A binder for this site on the outer membrane usher protein of Gammaproteobacteria faces a mixed surface, where β-strands place greasy side chains next to charged and polar ones. Covering the greasy parts is favorable, but any polar group stripped of water needs a new hydrogen-bond partner.

The target sequence is: MLIFETVQGQSAIMNIVRSDGKNIPFAADIYDEQNNIIGNVGQGGQAFVRGIEQEGNIRITWIEEGKPVSCFAHYQQNTTSEKIAQSIILNGLRCQIQ

The binder is a nanobody, which starts as: QVKLEESGGGLVQAGGSLRLSCAASGRTFSNLVMGWFRQTPGKERELVAAILAGGSGTHYADSVKGRFTISRDNAKSTVYLQMNSLKPEDTAVYYCAADDVGTNDKYWGPGTQVTVSS

Predicted starting complex, target first:
């Protein structure tokens, strides 16, 4: 049950790296804090996501050596964020393996 | 809370094909990482293939790459394993598995026998 609207589907292009320096595998799923899939990782750790807030956490999940693996990243929009059309660009997102 | 049931196993000659299905009942299928494992007597259960909840990310054991394809249909709450170019060493009980990584809940089906004759 929703008693208020979520943010109006703000879109972003996220450039994401693992904190250990390795690449996130292509097609990894990206989840918001409500466990909704909001996008997936493309080539080079770049992802198009929808429905983000001003600030929040994402979980990125892929399969590594036969097992689900996740990392977590925090994002925050700021006044210096670049934009392309209605999407903001978020650079330097570091995703911490847990 | 999630119940899994495999079907499609059986006896097939080497070089043949089978398609396994796994029907899930319960909620949240679209949030589950799904997989197929197999086990022969006296050995540990090994991962064969897995597919991410979003449907695009897949993983295969080296021994089946190029021969097996995992897919899912979230509307039918079903995951599939298409097995082509079967070899006698593919003979095993195949288990459907589900993993809710967000809650760390794991579910298994009862398994279906695949026997590949030479």
């Amino acid at each position: 049950m929703l008693i208020f609207e979520t943010v109006q589907g703000q879109s972003a292009i996220m450039n994401i790296v693992r904190s250990d320096g390795k690449n996130i595998p292509f097609a990894a799923d990206i989840y918001d804090e409500q466990n909704n899939i909001i996008g997936n990782v493309g080539q080079g750790g770049q992802a198009f996501v929808r429905g983000i807030e001003q600030e929040g956490n994402i979980r990125i999940t892929w399969i590594e050596e036969g097992k689900p693996v996740s990392c977590f990243a925090h994002y925050q929009q700021n006044t210096t964020s670049e934009k392309i059309a209605q999407s903001i660009i978020l650079n330097g997102l570091r995703c911490q393996i847990q | 809370q999630v119940k899994l049931e495999e079907s499609g196993g059986g006896l097939v000659q080497a070089g043949g094909s089978l398609r396994l299905s796994c029907a899930a009942s319960g909620r949240t299928f679209s949030n589950l990482v799904m997989g197929w494992f197999r086990q022969t007597p006296g050995k540990e259960r090994e991962l064969v293939a897995a597919i991410l909840a979003g449907g695009s990310g897949t993983h295969y054991a080296d021994s089946v790459k190029g021969r097996f394809t995992i897919s899912r249909d979230n509307a039918k709450s079903t995951v599939y394993l298409q097995m082509n170019s079967l070899k006698p060493e593919d003979t095993a009980v195949y288990y459907c598995a589900a993993d809710d990584v967000g809650t760390n809940d794991k579910y298994w089906g009862p398994g279906t026998q695949v026997t590949v004759s030479s």

All structures and outcomes here are computed predictions, not measurements. Numbering runs sequentially along each chain and follows no antibody scheme.

At the start, the nanobody's CDR2 loop lies against target Asp29 and Ile63, while CDR3 reaches target Pro68. Each design edits the running best, initially this starting nanobody, and edits carry forward only when a design takes its place.

The first design pairs A50V and A53W in CDR2. Ala50 grazes target Ile63, and the Ala53 backbone hydrogen-bonds to target Asp29. Predicted binding is much weaker. No reliable pose emerges; added bulk may crowd the loop, but neither edit can be blamed alone.

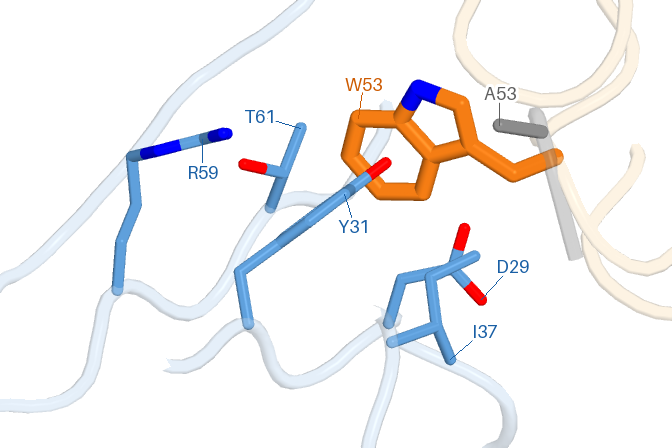
A53W is overlaid on the earlier pose near target Asp29 and Tyr31, with the old side chain gray, the new one orange and target residues blue. Each close-up shows one of several predicted models, with close polar atoms joined by dashes; only those that persist from model to model count as bonds in the text.

L52R changes a CDR2 leucine that nestles against target Ala28, Asp29, Trp62 and Ile63. The modelled interface deteriorates. The binder's placement becomes uncertain, suggesting that a nearby acid is not enough to make this spot suit arginine.

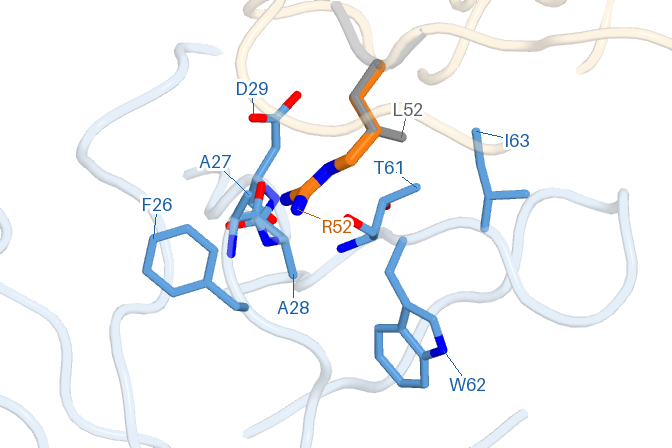
L52R is overlaid on the earlier pose near target Asp29, Trp62 and Ile63.

L52F offers the same four target residues an aromatic ring. The predicted effect is strongly negative. With no dependable pose, we can only infer that a flat, larger ring fits poorly where branched leucine sits.

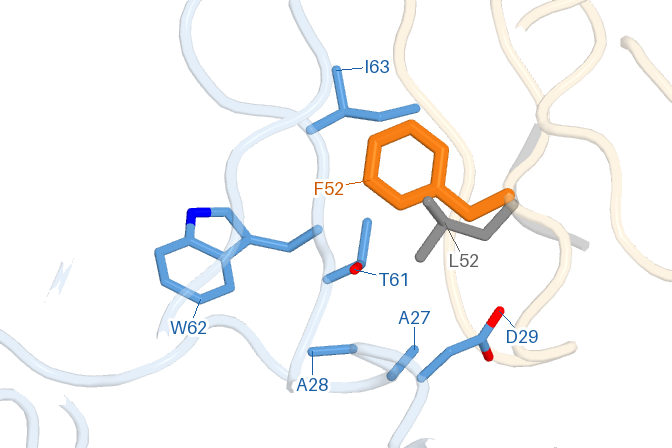
L52F is overlaid on the earlier pose beside target Trp62 and Ile63.

V33A in CDR1 comes with D99L in CDR3. Both original residues brush target Pro68, and Val33 also brushes target Ile63. The pair is predicted to diminish binding. No clear arrangement results, and the two effects cannot be separated.

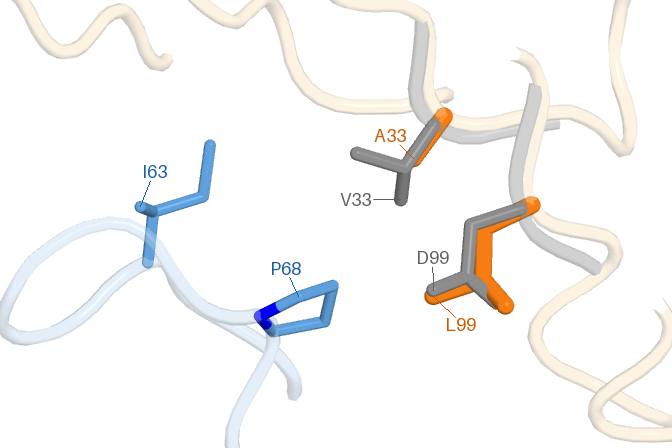
V33A and D99L are overlaid on the earlier pose near target Ile63 and Pro68.

L52Y puts tyrosine in place of the leucine lying between target Asp29 and Ile63. Predicted binding is weaker. The pose is unsettled; a hydroxyl apparently does not make a ring an adequate substitute.

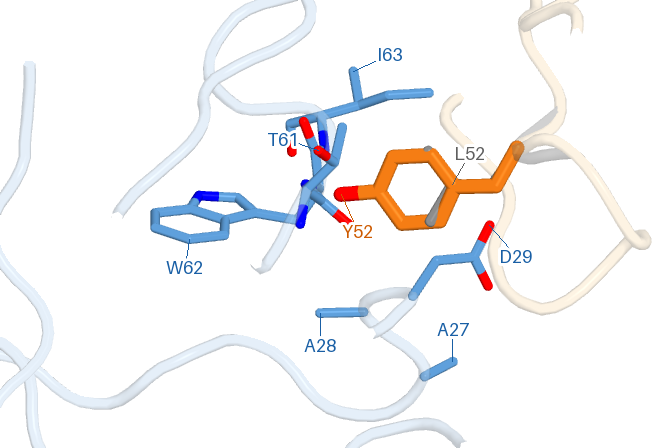
L52Y is overlaid on the earlier pose near target Ala28, Asp29 and Ile63.

A53R lengthens the CDR2 residue whose backbone bonds to target Asp29. The modelled interface deteriorates sharply, leaving no trustworthy pose. A backbone hydrogen bond requires close approach, which a long side chain may obstruct despite its complementary charge.

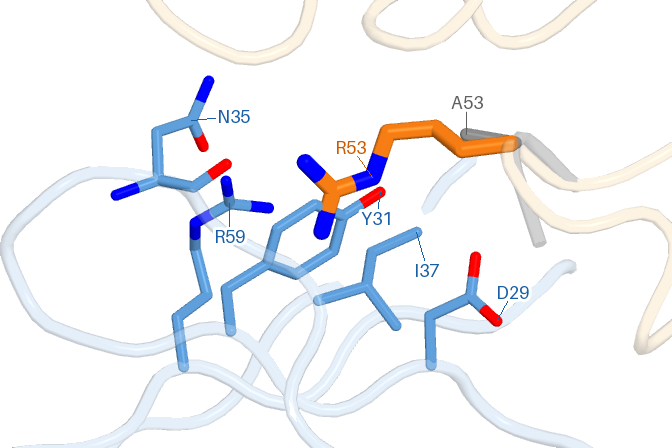
A53R is overlaid on the earlier pose near target Asp29, Tyr31 and Arg59.

N31D gives a negative charge to a CDR1 residue in light contact with target Tyr31 and Asn35. This is predicted to diminish binding greatly. The binder finds no definite placement, perhaps because neither neighbor offers a positive charge to repay dehydrating a carboxylate.

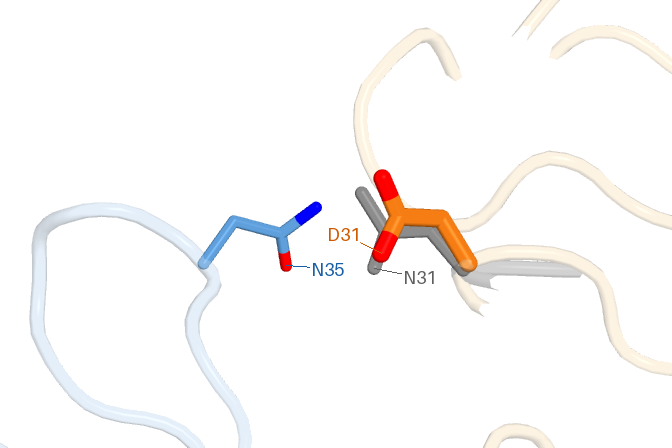
N31D is overlaid on the earlier pose beside target Asn35.

N31L replaces that same asparagine, while G57Q replaces a CDR2 glycine that skims target Ala27. Predicted binding is about the same, so neither edit is kept. Binder Leu31 rests on target Tyr31 and Asn35, and Gln57 lies against target Ile63 and bonds to its backbone. Other contacts form too, but binder Val101 leaves target Pro68. New contacts need not add up to a gain.

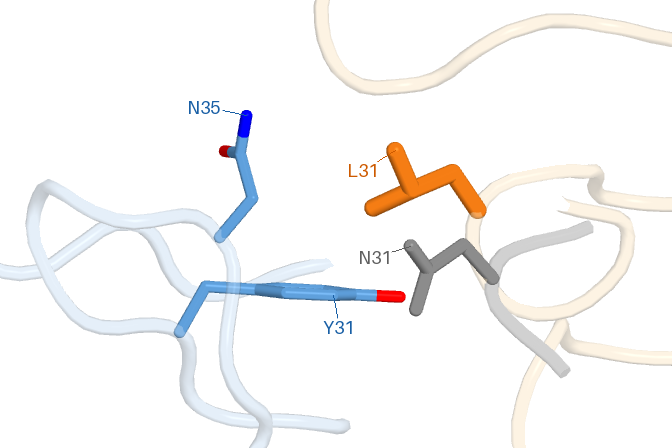
N31L is shown with target Tyr31 and Asn35.

V33K puts lysine where CDR1 lightly meets target Ile63 and Pro68. The predicted effect is neutral, and the edit is set aside. The nanobody adopts a different pose, with Lys33 bonding to the backbones of target Phe4 and Val7, so this says little about lysine at the original site.

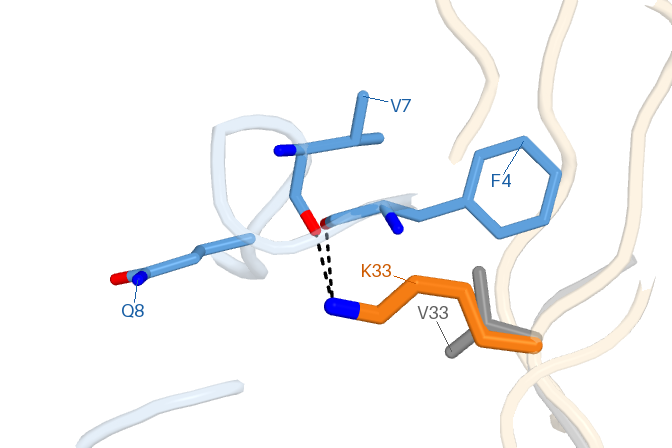
V33K is shown near target Phe4, Val7 and Gln8, with the old binder overlaid on the new pose.

V101L enlarges the CDR3 valine resting on target Pro68. Predicted binding weakens. No firm pose explains why, though valine's compact shape may matter.

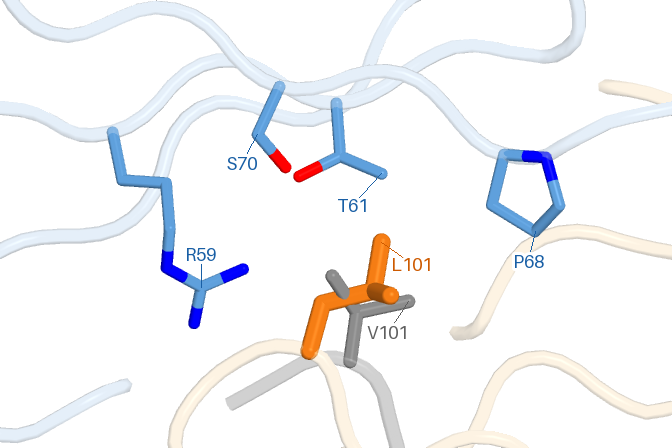
V101L is shown with target Arg59, Thr61 and Pro68.

H59D replaces a CDR2 histidine lying against target Ile63 and Gly66. Predicted binding hardly changes, and histidine stays. Binder Asp59 still touches Ile63 and bonds to the Gly66 backbone, with extra packing nearby, so two different polar residues seem to serve about equally.

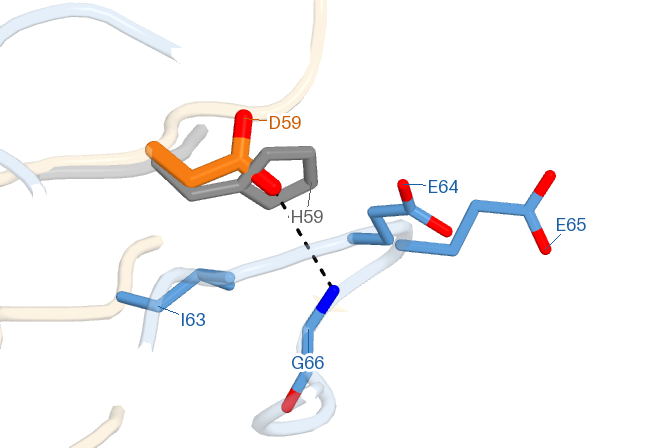
H59D is shown with target Ile63, Glu65 and Gly66.

L52N swaps the leucine against target Trp62 and Ile63 for a polar residue of similar size. The modelled interface deteriorates badly, and no reliable pose remains. Taken with the other replacements, this suggests that the position needs both leucine's shape and its hydrocarbon character.

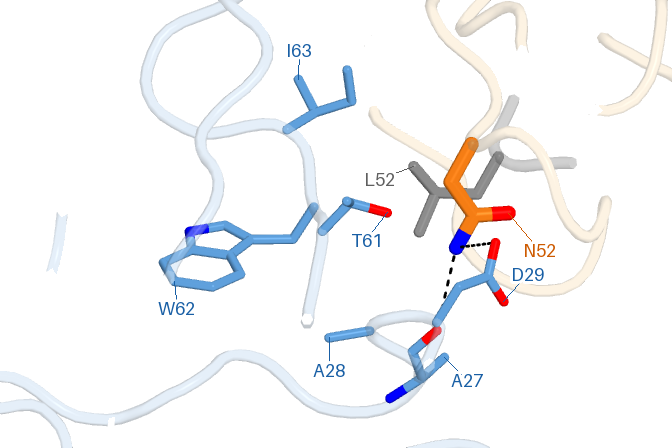
L52N is shown with target Asp29, Trp62 and Ile63.

G54S adds a small side chain to a CDR2 glycine whose backbone bonds to target Asp29. Predicted binding is much stronger, and this design becomes the running best. Ser54 keeps the backbone bond and adds another to Asp29 through its hydroxyl. Binder Ser56 now bonds to target Asp29 and the Ala27 backbone, and binder Leu52 reaches target Thr61. The likely benefit is a carboxylate supplied with partners that take up little room.

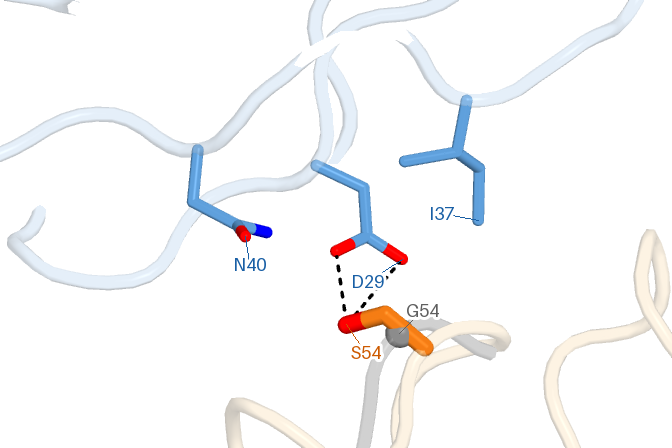
G54S is shown with target Asp29, Ile37 and Asn40.

L52R is now made alongside Ser54, where the leucine contacts target Asp29, Thr61, Trp62 and Ile63. The predicted effect is heavily negative. Placement is again uncertain, so the added hydrogen bonds apparently cannot make up for this substitution.

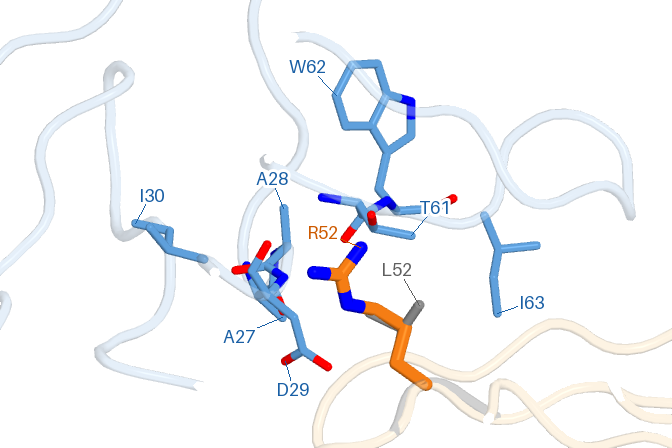
L52R is overlaid on the earlier pose near target Asp29, Thr61 and Ile63.

N31L and G57Q are likewise applied to the Ser54 design. Here binder Asn31 bonds to the backbone of target Asn35, and Gly57 grazes target Ala27 and Ile63. The modelled interface improves, and both edits join the running best. Leu31 covers target Tyr31 and Asn35, while Gln57 contacts Ile63 and bonds to its backbone. Binder Val33 settles onto Ile63, and binder Val101 shifts from target Pro68 to Tyr31. The pair was neutral earlier, so its contacts may pay off only once CDR2 is better anchored. Neither edit can be credited separately.

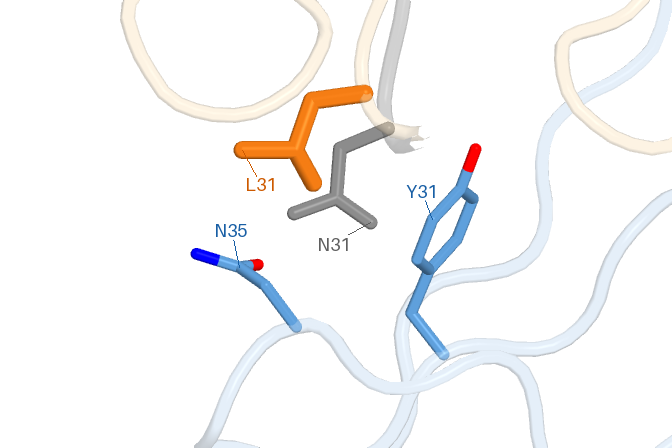
N31L is shown in the Ser54 design beside target Tyr31 and Asn35.

S54L and H59F replace the serine bonded to target Asp29 and the histidine against target Ile63 and Gly66. Predicted binding is far weaker, with no convincing pose. Losing the hydroxyl is a plausible cause, although phenylalanine may contribute.

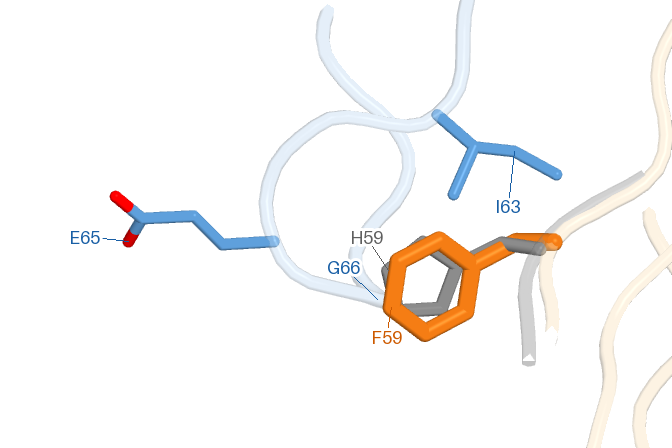
H59F is shown with target Ile63, Glu65 and Gly66.

V33F enlarges the CDR1 valine now seated on target Ile63 and Pro68. The edit is predicted to diminish binding. Phe33 keeps both contacts and adds target Lys67, and binder Gln57 gains a bond to the target Phe26 backbone. However, binder Val101 moves from target Tyr31 back to Pro68, so the ring may nudge the loops into a poorer fit.

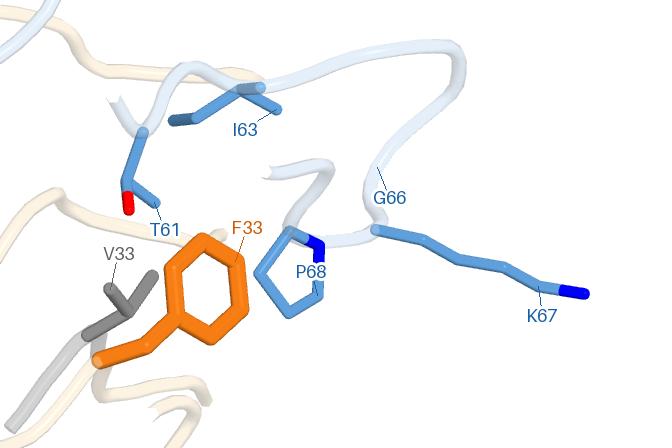
V33F is shown with target Ile63, Lys67 and Pro68.

D99P changes the CDR3 aspartate that now leans on target Pro68. The modelled interface deteriorates severely. No clear pose survives, possibly because proline restricts the backbone and reshapes CDR3, or because the loop relies on the aspartate itself.

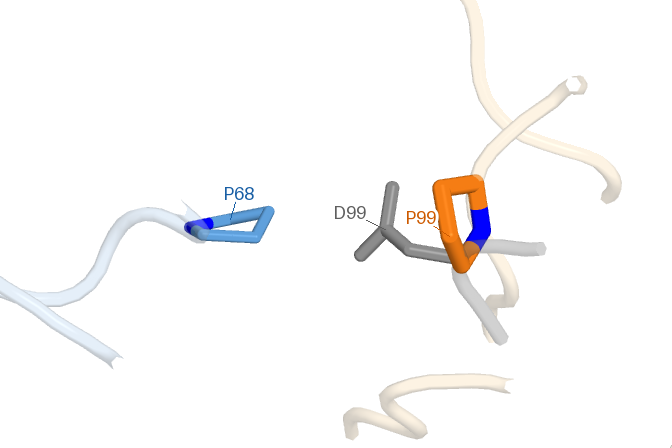
D99P is shown with target Pro68.

G102V alters a CDR3 glycine that has no consistent target contact. It is predicted to boost binding and enters the running best. Val102 only brushes target Asn35 and Arg59, but the backbone of neighboring Val101 gains a hydrogen bond to Arg59. The benefit may be indirect, with valine steadying a flexible loop.

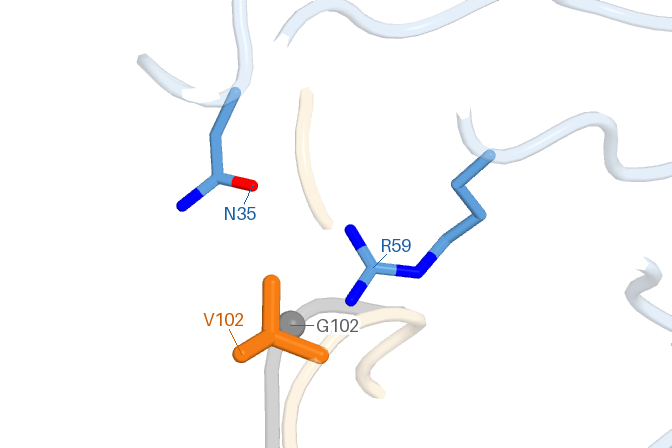
G102V is shown with target Asn35 and Arg59.

The best design overall carries N31L, G54S, G57Q and G102V. Its interface is confidently modelled, and its predicted binding is much stronger than at the start.

Its sequence is: QVKLEESGGGLVQAGGSLRLSCAASGRTFSLLVMGWFRQTPGKERELVAAILASGSQTHYADSVKGRFTISRDNAKSTVYLQMNSLKPEDTAVYYCAADDVVTNDKYWGPGTQVTVSS

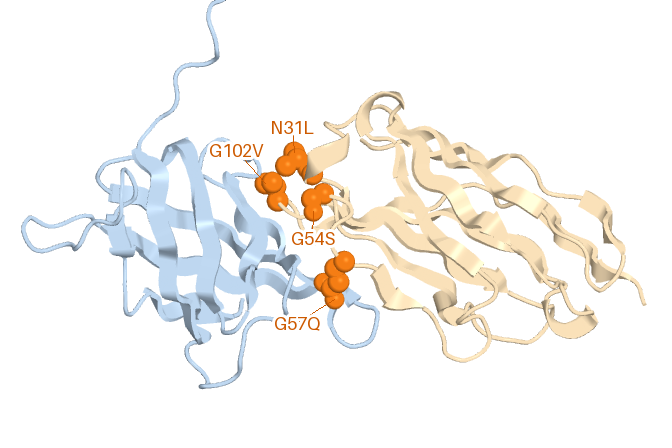
The final complex has the target in pale blue and the binder in pale orange, with side chains that differ from the start as orange spheres.

The predictions favor a binder centered on CDR2. They prefer leucine at position 52 against target Trp62 and Ile63, a small residue such as alanine at 53, and serine at 54, which joins binder Ser56 in hydrogen-bonding to target Asp29 and Asn40. With that core present, they favor binder Leu31 and Gln57 together, covering target Tyr31 and engaging the target Ile63 backbone. Compact valines suit binder positions 33, 101 and 102, while 59 accepts histidine or, in the starting background, aspartate.

The same predictions argue against aromatic rings, arginine or asparagine at binder position 52, bulk at 53, aspartate at 31, phenylalanine at 33, proline at 99 and leucine at 101. On this surface, they reward close-fitting aliphatic groups and neutral hydrogen-bond partners over large rings or added charge.